Side-chain changes in a nanobody directed at a DinB family protein

The target is a DinB family protein from Bacteroidota, possibly a single domain of it.

Target sequence: MESAQQLAFRFREVTLNGTWIANTNYKLALSTVTFEQATTKIGSLNSIALLTYHLHYYMAGVTEAMRTGQLTIKDSLSFGMSPLASDQEWQQLKENFLSDSEQFADEVESLTEQQLQEIFIDARYGTYRRNIESMIEHAYYHLGQVVLLSKLIKERAEESIVG

Starting nanobody, numbered sequentially along the chain: QVQLQESGGGLVQAGGSLRLSCAVSGSSVDDYVMGWYRQAPGKQREFVASIVSPRMILYRDSVKGRFTISRDNAKNTVYLQMNSLKPEDTAVYYCNALRNSDSGGSGAKDYWGQGTQVTVSS

Predicted structure:
Amino acid sequence: MESAQQLAFRFREVTLNGTWIANTNYKLALSTVTFEQATTKIGSLNSIALLTYHLHYYMAGVTEAMRTGQLTIKDSLSFGMSPLASDQEWQQLKENFLSDSEQFADEVESLTEQQLQEIFIDARYGTYRRNIESMIEHAYYHLGQVVLLSKLIKERAEESIVG
Amino acid sequence: QVQLQESGGGLVQAGGSLRLSCAVSGSSVDDYVMGWYRQAPGKQREFVASIVSPRMILYRDSVKGRFTISRDNAKNTVYLQMNSLKPEDTAVYYCNALRNSDSGGSGAKDYWGQGTQVTVSS
């Protein structure tokens, strides 16, 4: 089983500073995304900004639960991003996401092996370990969506310039 | 049935402060992303601020640092504290409650209040 330090390392790897698994991470992927690209919707798909908000919502909620013992996450709120009107508002969303990614990793890193084995809030949610592993998995899932959307949006923009 | 009632609007001189309230009935305030929007004459309604949790609050860039959104679960009420008011803040302010659980976007529901007028004189 992975230690708290190893789990925190893997979460930082996917969100902040690693490339080994996916050849990128969330920080790198978002760094090349303009405000216009982040708010572009292709058909009924969620935008890059909305997917980032969605992951952030769960990550921030679990961070809060680890600190307070109270889980306030409600799935019905996870796509409730308010409209972004400027690049500065996009930068604010990115900065908050990246800052809370580090805080999540810091909370995980401080856990003991005994705490990792304990029930997270309620038996329905399993252990701390299970929830942290799920957050790493959830981050990779949405990173894949963000990378794909970024490529599609860039390709469509190049076609418009050429056509 | 969810109902939103805004109050606290009025006339204030530039540089002044107002606090808007949005009382929620028919549901709990913490079941929604709560927000404030505003509409000036001849303009489209624009986002002002939203709160979904203590860690996830968003502000329109033009009000950041001057306005503060907050939530009181015991009173089932959302507030907008508006400081350093400017004439361009003059608008009807609307409370909004949003729920959107569907990753495909089809499950979105929102509710609006009737609005409260804020007028900032120079």

All structures and effects on binding described here are computed predictions, not measurements.

The first trial changes Arg55 to Phe in CDR2 of the nanobody. The arginine lies against Ala60 and Glu64 of the target, forms a salt bridge with Asp100 and donates a hydrogen bond to Gln103, although it is also near the like-charged Arg67. The change is predicted to destabilize the complex severely. No reliable binding arrangement emerges, so new contacts cannot be assigned. A phenyl ring offers neither charge nor hydrogen bonds, which probably makes it a poor partner for this polar, partly acidic helical surface.

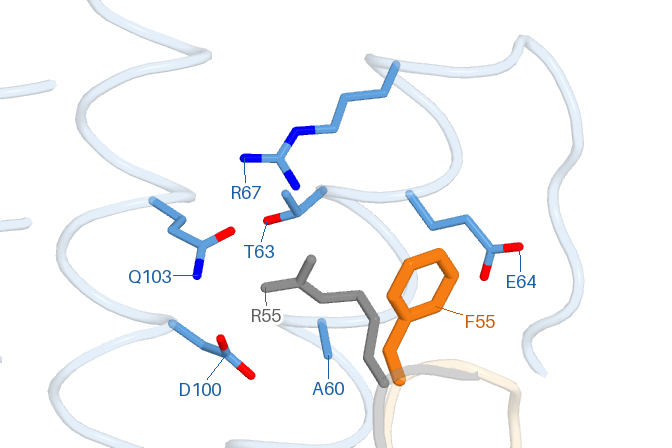
Arg55 to Phe near target Ala60, Glu64, Arg67, Asp100 and Gln103, with the old side chain in gray, the new one in orange and target residues in blue. The close-ups each come from a single predicted structure, whose polar contacts are dashed; only those that persist from model to model count as bonds in the text.

The second trial replaces the same salt-bridging residue with a larger aromatic one, Arg55 to Trp. By the model, this variant is far less likely to bind, and its position on the target is uncertain. The indole can donate a hydrogen bond, but it is rigid and uncharged, and seems unable to stand in for arginine opposite Asp100.

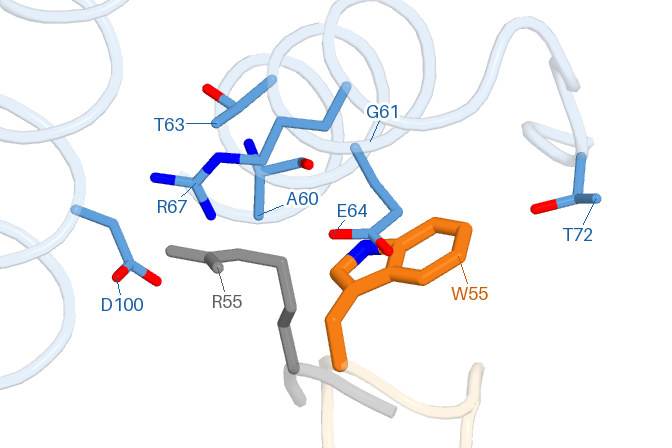
Arg55 to Trp, shown with target Ala60, Glu64, Arg67 and Asp100.

Next comes Arg55 to Ile, which puts a compact aliphatic group where arginine covers target Ala60 and Glu64. The predicted effect is strongly deleterious, again without a well-defined complex. Since a smaller hydrophobic residue fares as poorly as the aromatics, excess bulk is unlikely to be the whole explanation.

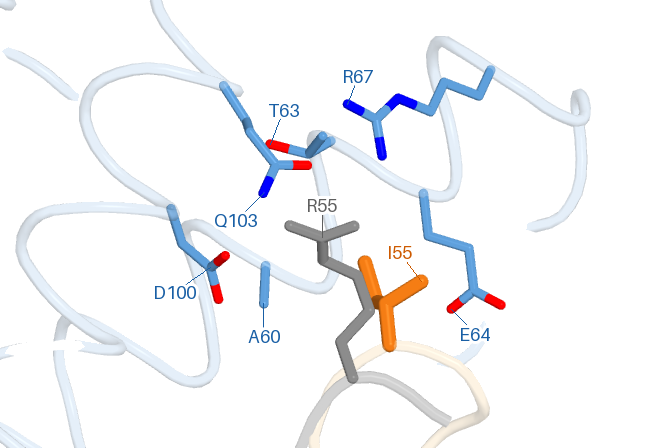
Arg55 to Ile, shown with target Ala60, Glu64, Asp100 and Gln103.

The fourth trial, Arg55 to Gln, keeps a polar side chain at the position that reaches target Asp100 and Gln103. This too is predicted to destabilize the complex greatly, and the model cannot place the nanobody with confidence. Glutamine makes hydrogen bonds but is shorter and neutral. The four substitutions together suggest that the site needs arginine's positive charge, its reach, or both.

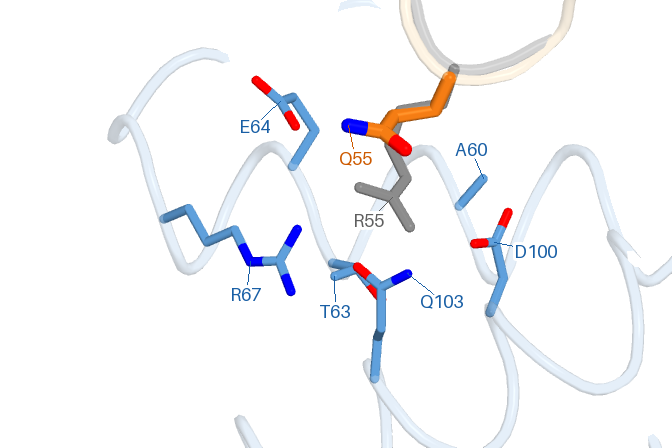
Arg55 to Gln, shown with target Glu64, Arg67, Asp100 and Gln103.

In CDR1, the fifth trial changes Val33 to Tyr. The valine rests on target Leu77 and on Gly80 in the loop that follows it. The model finds the variant much less likely to bind and gives it no dependable orientation. Glycine lets a partner approach the target backbone closely, and a space that fits valine may simply be too small for a phenolic ring.

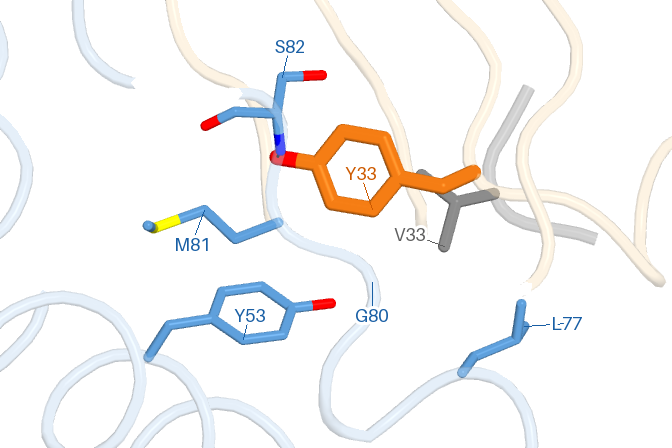
Val33 to Tyr, shown with target Tyr53, Leu77, Gly80 and Ser82.

The sixth trial, also in CDR1, is Asp30 to Thr. The aspartate forms a salt bridge with Lys74 in a target loop, and its backbone hydrogen bonds to the same residue. The change is predicted to be beneficial. Threonine keeps the backbone bond and replaces the salt bridge with a side-chain hydrogen bond. Elsewhere, nanobody Asp61 gains a hydrogen bond to target Ser86 while approaching the like-charged Glu89. Because nanobody Asp31 also pairs with Lys74, a second carboxylate may add little while being costly to desolvate. Thr30 enters the parent sequence, the best design so far, against which each subsequent change is judged.

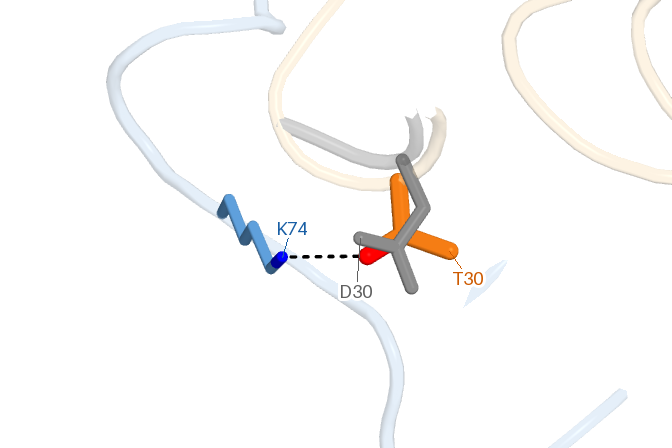
Asp30 to Thr beside target Lys74.

The seventh trial changes Met56 to Leu in CDR2. Methionine nestles among Tyr53, His56, Tyr57 and Ala60 on a target helix. Leucine is predicted to destabilize the complex. It still meets the tyrosines and the histidine but loses Ala60, suggesting that the longer, flexible methionine fills this site better than a branched side chain does.

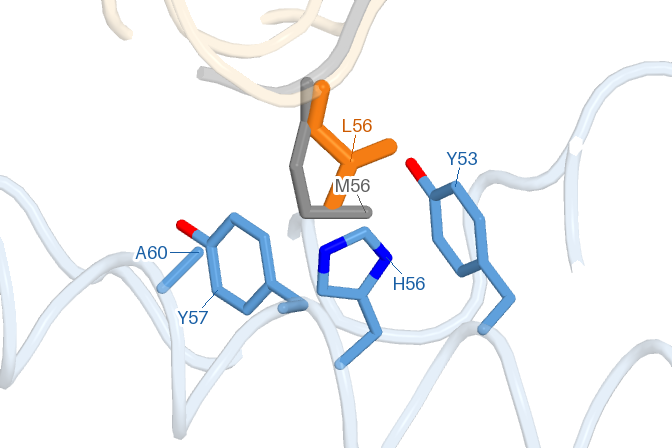
Met56 to Leu among target Tyr53, His56, Tyr57 and Ala60.

The eighth trial repeats Arg55 to Ile, now in the parent sequence carrying Thr30, where arginine retains its links to target Asp100 and Gln103. The result is a large predicted destabilization, with no trustworthy structure of the complex. The gain in CDR1 apparently cannot offset the loss of these polar interactions.

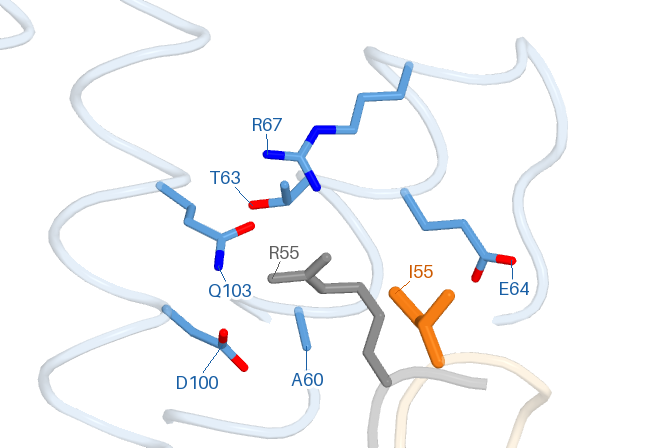
Arg55 to Ile in the Thr30 background, with target Ala60, Glu64, Asp100 and Gln103.

Arg55 to Trp is likewise revisited in the ninth trial, removing the same salt bridge and hydrogen bond. Once more the nanobody is far less likely to bind, by the model, and its placement is unresolved. Agreement across both backgrounds supports the inference that Arg55 anchors the interface.

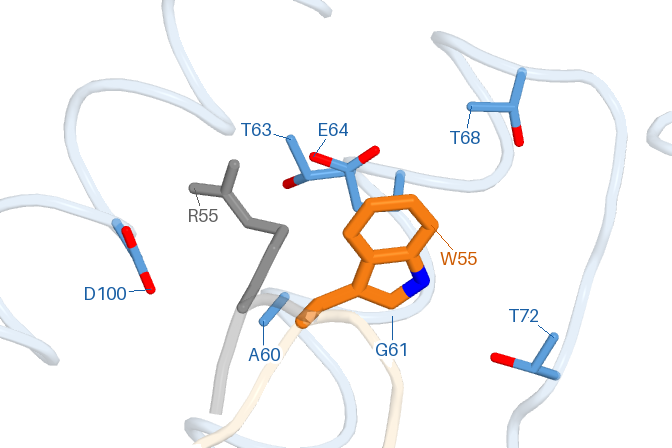
Arg55 to Trp in the Thr30 background, with target Ala60, Glu64 and Asp100.

The tenth trial changes Ser53 to Asn at a CDR2 position that has no consistent contact with the target. This is predicted to stabilize the complex. The asparagine only grazes target Tyr57, but new contacts appear in the nanobody framework, where Phe47 meets target Pro83 and Arg60 lies against Ala85 and Glu89. The local contact hardly explains the gain, which may instead reflect a shift in loop conformation or in how the nanobody sits. Asn53 joins Thr30 in the parent sequence.

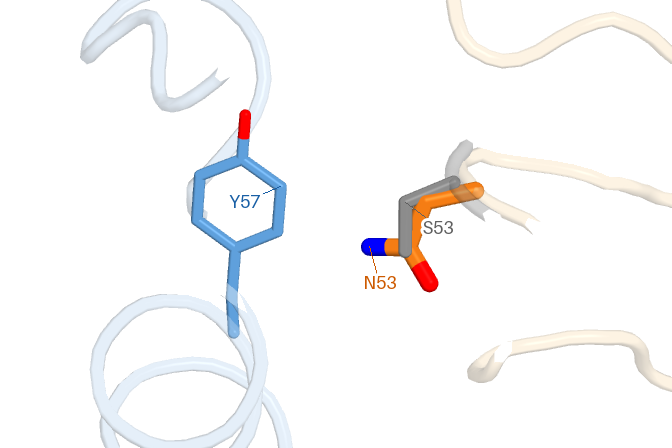
Ser53 to Asn near target Tyr57.

The eleventh trial shortens another CDR2 residue, Leu58 to Val, where leucine rests against Ser82 in a target loop. The predicted effect is deleterious. Valine still touches Ser82, so the contacts give no clear cause; its shorter side chain may cover the loop less well while adding no polar interaction.

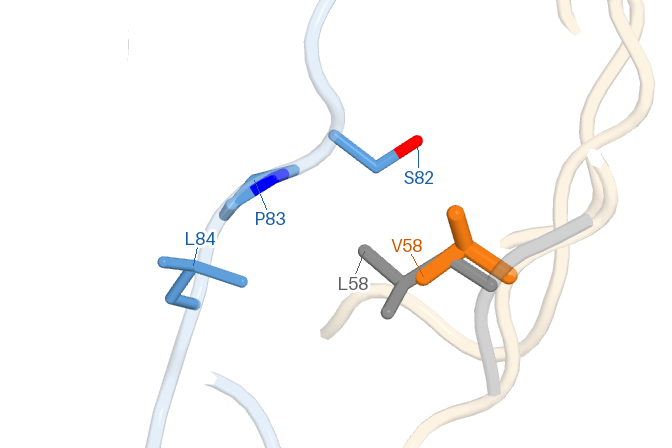
Leu58 to Val beside target Ser82, Pro83 and Leu84.

The twelfth trial moves to CDR3 with Asn100 to Asp. The asparagine makes main-chain hydrogen bonds with target Ser76 and Phe79, and its side chain both lies against Phe79 and bonds to that residue's backbone. By the model, the variant is less likely to bind. Only the main-chain bond to Ser76 survives, and nanobody Ser101 loses its contact with Ser76. Aspartate has nearly the same shape but lacks the amide hydrogen-bond donor, and its charge is probably unwelcome beside a backbone carbonyl and an aromatic ring.

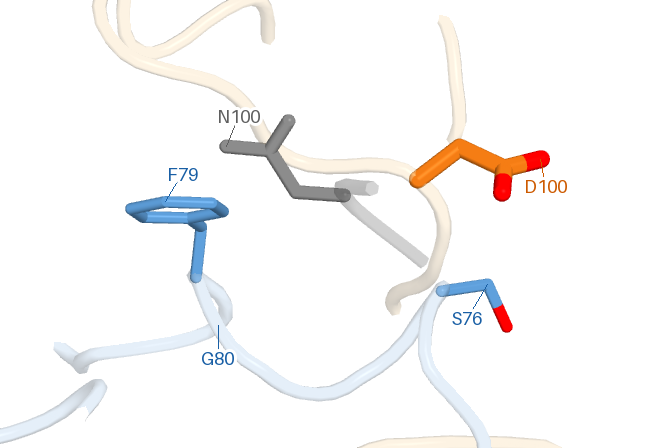
Asn100 to Asp, shown with target Ser76, Phe79 and Gly80.

The thirteenth trial changes Ser50 to Asn in CDR2, where the serine hydrogen bonds to target Ser82. The change is predicted to be strongly deleterious. Asparagine still bonds to Ser82, but nanobody Phe47 loses target Pro83, and Arg60 loses both its hydrogen bond to the Pro83 backbone and its contact with Ala85. Nanobody Leu58 now touches target Gln92. The larger side chain appears to push the target loop and the framework apart.

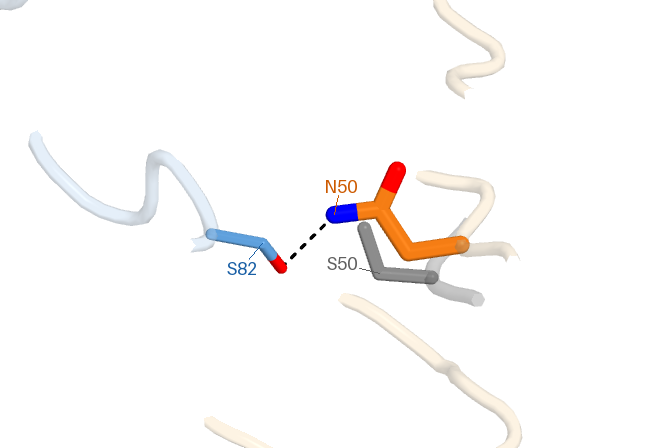
Ser50 to Asn beside target Ser82.

The fourteenth trial, Ser50 to Thr, adds just a methyl group to the residue that bonds with target Ser82. A large destabilization is predicted here as well. Threonine makes only marginal contact with Ser82, and the same framework interactions with Pro83 and Ala85 disappear. Nanobody Phe47 instead meets target Glu89, Leu58 meets Gln92, and the Ile57 backbone bonds to Asn96. Both variants thus suggest that anything larger than serine shifts the nanobody off the loop and toward the adjoining helix.

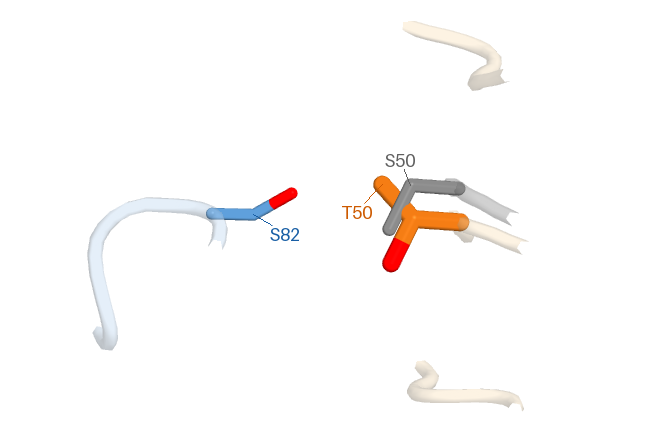
Ser50 to Thr beside target Ser82.

The fifteenth trial is Leu58 to Gln, at the position where leucine makes only a packing contact with target Ser82. Glutamine is predicted to stabilize the complex greatly. It preserves that packing and adds a hydrogen bond to the Ser82 backbone. In CDR3, Asn100 loses its main-chain bond with target Phe79 and Ser101 leaves Ser76, yet the balance remains favorable. Unlike leucine or valine, glutamine has both the length and the polar tip to satisfy an exposed backbone group, which plausibly accounts for the gain. Gln58 is carried into the parent sequence.

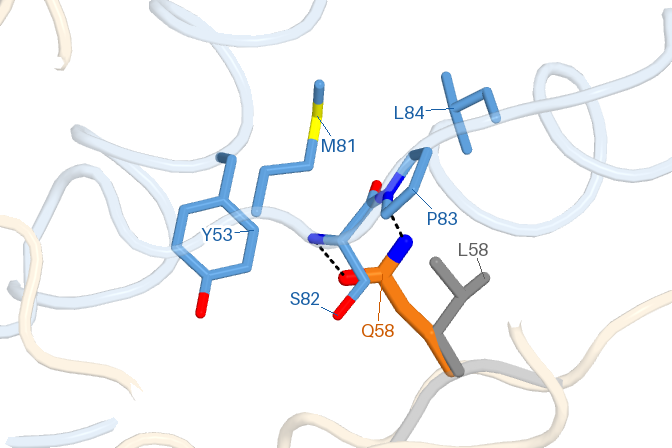
Leu58 to Gln, shown with target Tyr53, Met81, Ser82 and Pro83.

The sixteenth trial changes Thr30 to Val, exchanging a hydroxyl for a methyl group in a residue whose side chain and backbone both bond to target Lys74. The change is predicted to be neutral. Valine only brushes Lys74 and Leu77, so those hydrogen bonds seem dispensable. The earlier benefit of threonine may therefore owe more to removal of the aspartate, or to a branched shape, than to the hydroxyl. The parent sequence keeps Thr30.

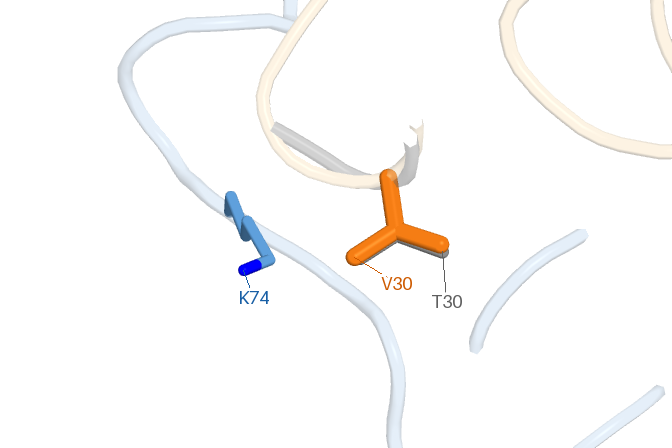
Thr30 to Val beside target Lys74.

The seventeenth trial lengthens an acidic CDR3 residue, Asp102 to Glu, at a position with no persistent target contact. By the model, the variant is about as likely to bind as the parent sequence. Glutamate makes at most a glancing contact with target Phe79, and nanobody Ser101 regains Ser76. The position is probably too exposed for this conservative change to matter, and Asp102 is retained.

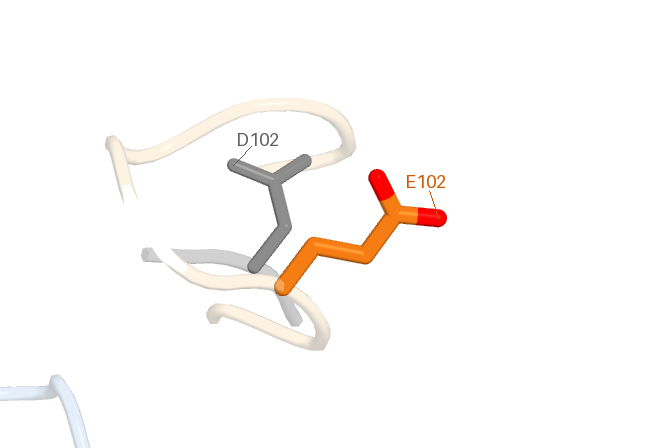
Asp102 to Glu, with no target residue close enough to be drawn.

The best design overall combines Asp30 to Thr, Ser53 to Asn and Leu58 to Gln. Its interface is modelled with confidence, and it is predicted to be far more likely to bind than the starting nanobody.

Final sequence: QVQLQESGGGLVQAGGSLRLSCAVSGSSVTDYVMGWYRQAPGKQREFVASIVNPRMIQYRDSVKGRFTISRDNAKNTVYLQMNSLKPEDTAVYYCNALRNSDSGGSGAKDYWGQGTQVTVSS

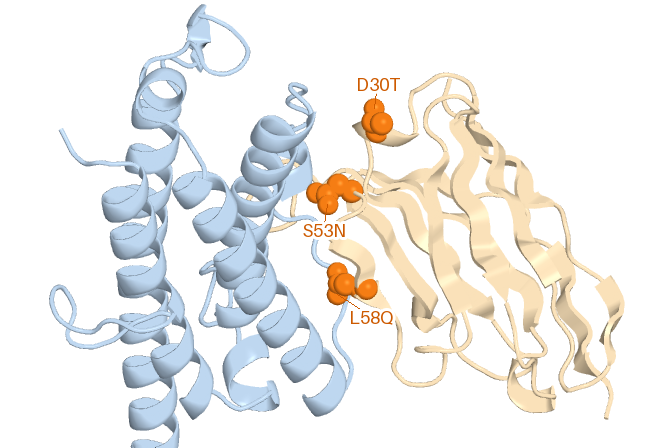
The final complex, with the target in pale blue, the nanobody in pale orange and the side chains that differ from the start as orange spheres.

The predictions favor a binder that grips the target's helices through CDR2. Nanobody position 55 calls for arginine, which in the final model forms salt bridges with target Glu64 and Asp100 and bonds to Gln103, and position 56 calls for a long, flexible methionine among target Tyr53, His56, Tyr57 and Ala60. Along the target loop from Phe79 to Ala85, the model prefers closely fitting side chains, mostly polar: serine at nanobody position 50 and glutamine at 58 against Ser82, asparagine at 100 against Phe79, and a compact valine at 33 over Gly80. Asparagine is favored at 53, perhaps indirectly, and either threonine or valine serves at 30. The changes to avoid, by these predictions, are uncharged replacements for Arg55, shorter branched residues at 56 or 58, added bulk at 33 or 50, and aspartate at 30 or 100.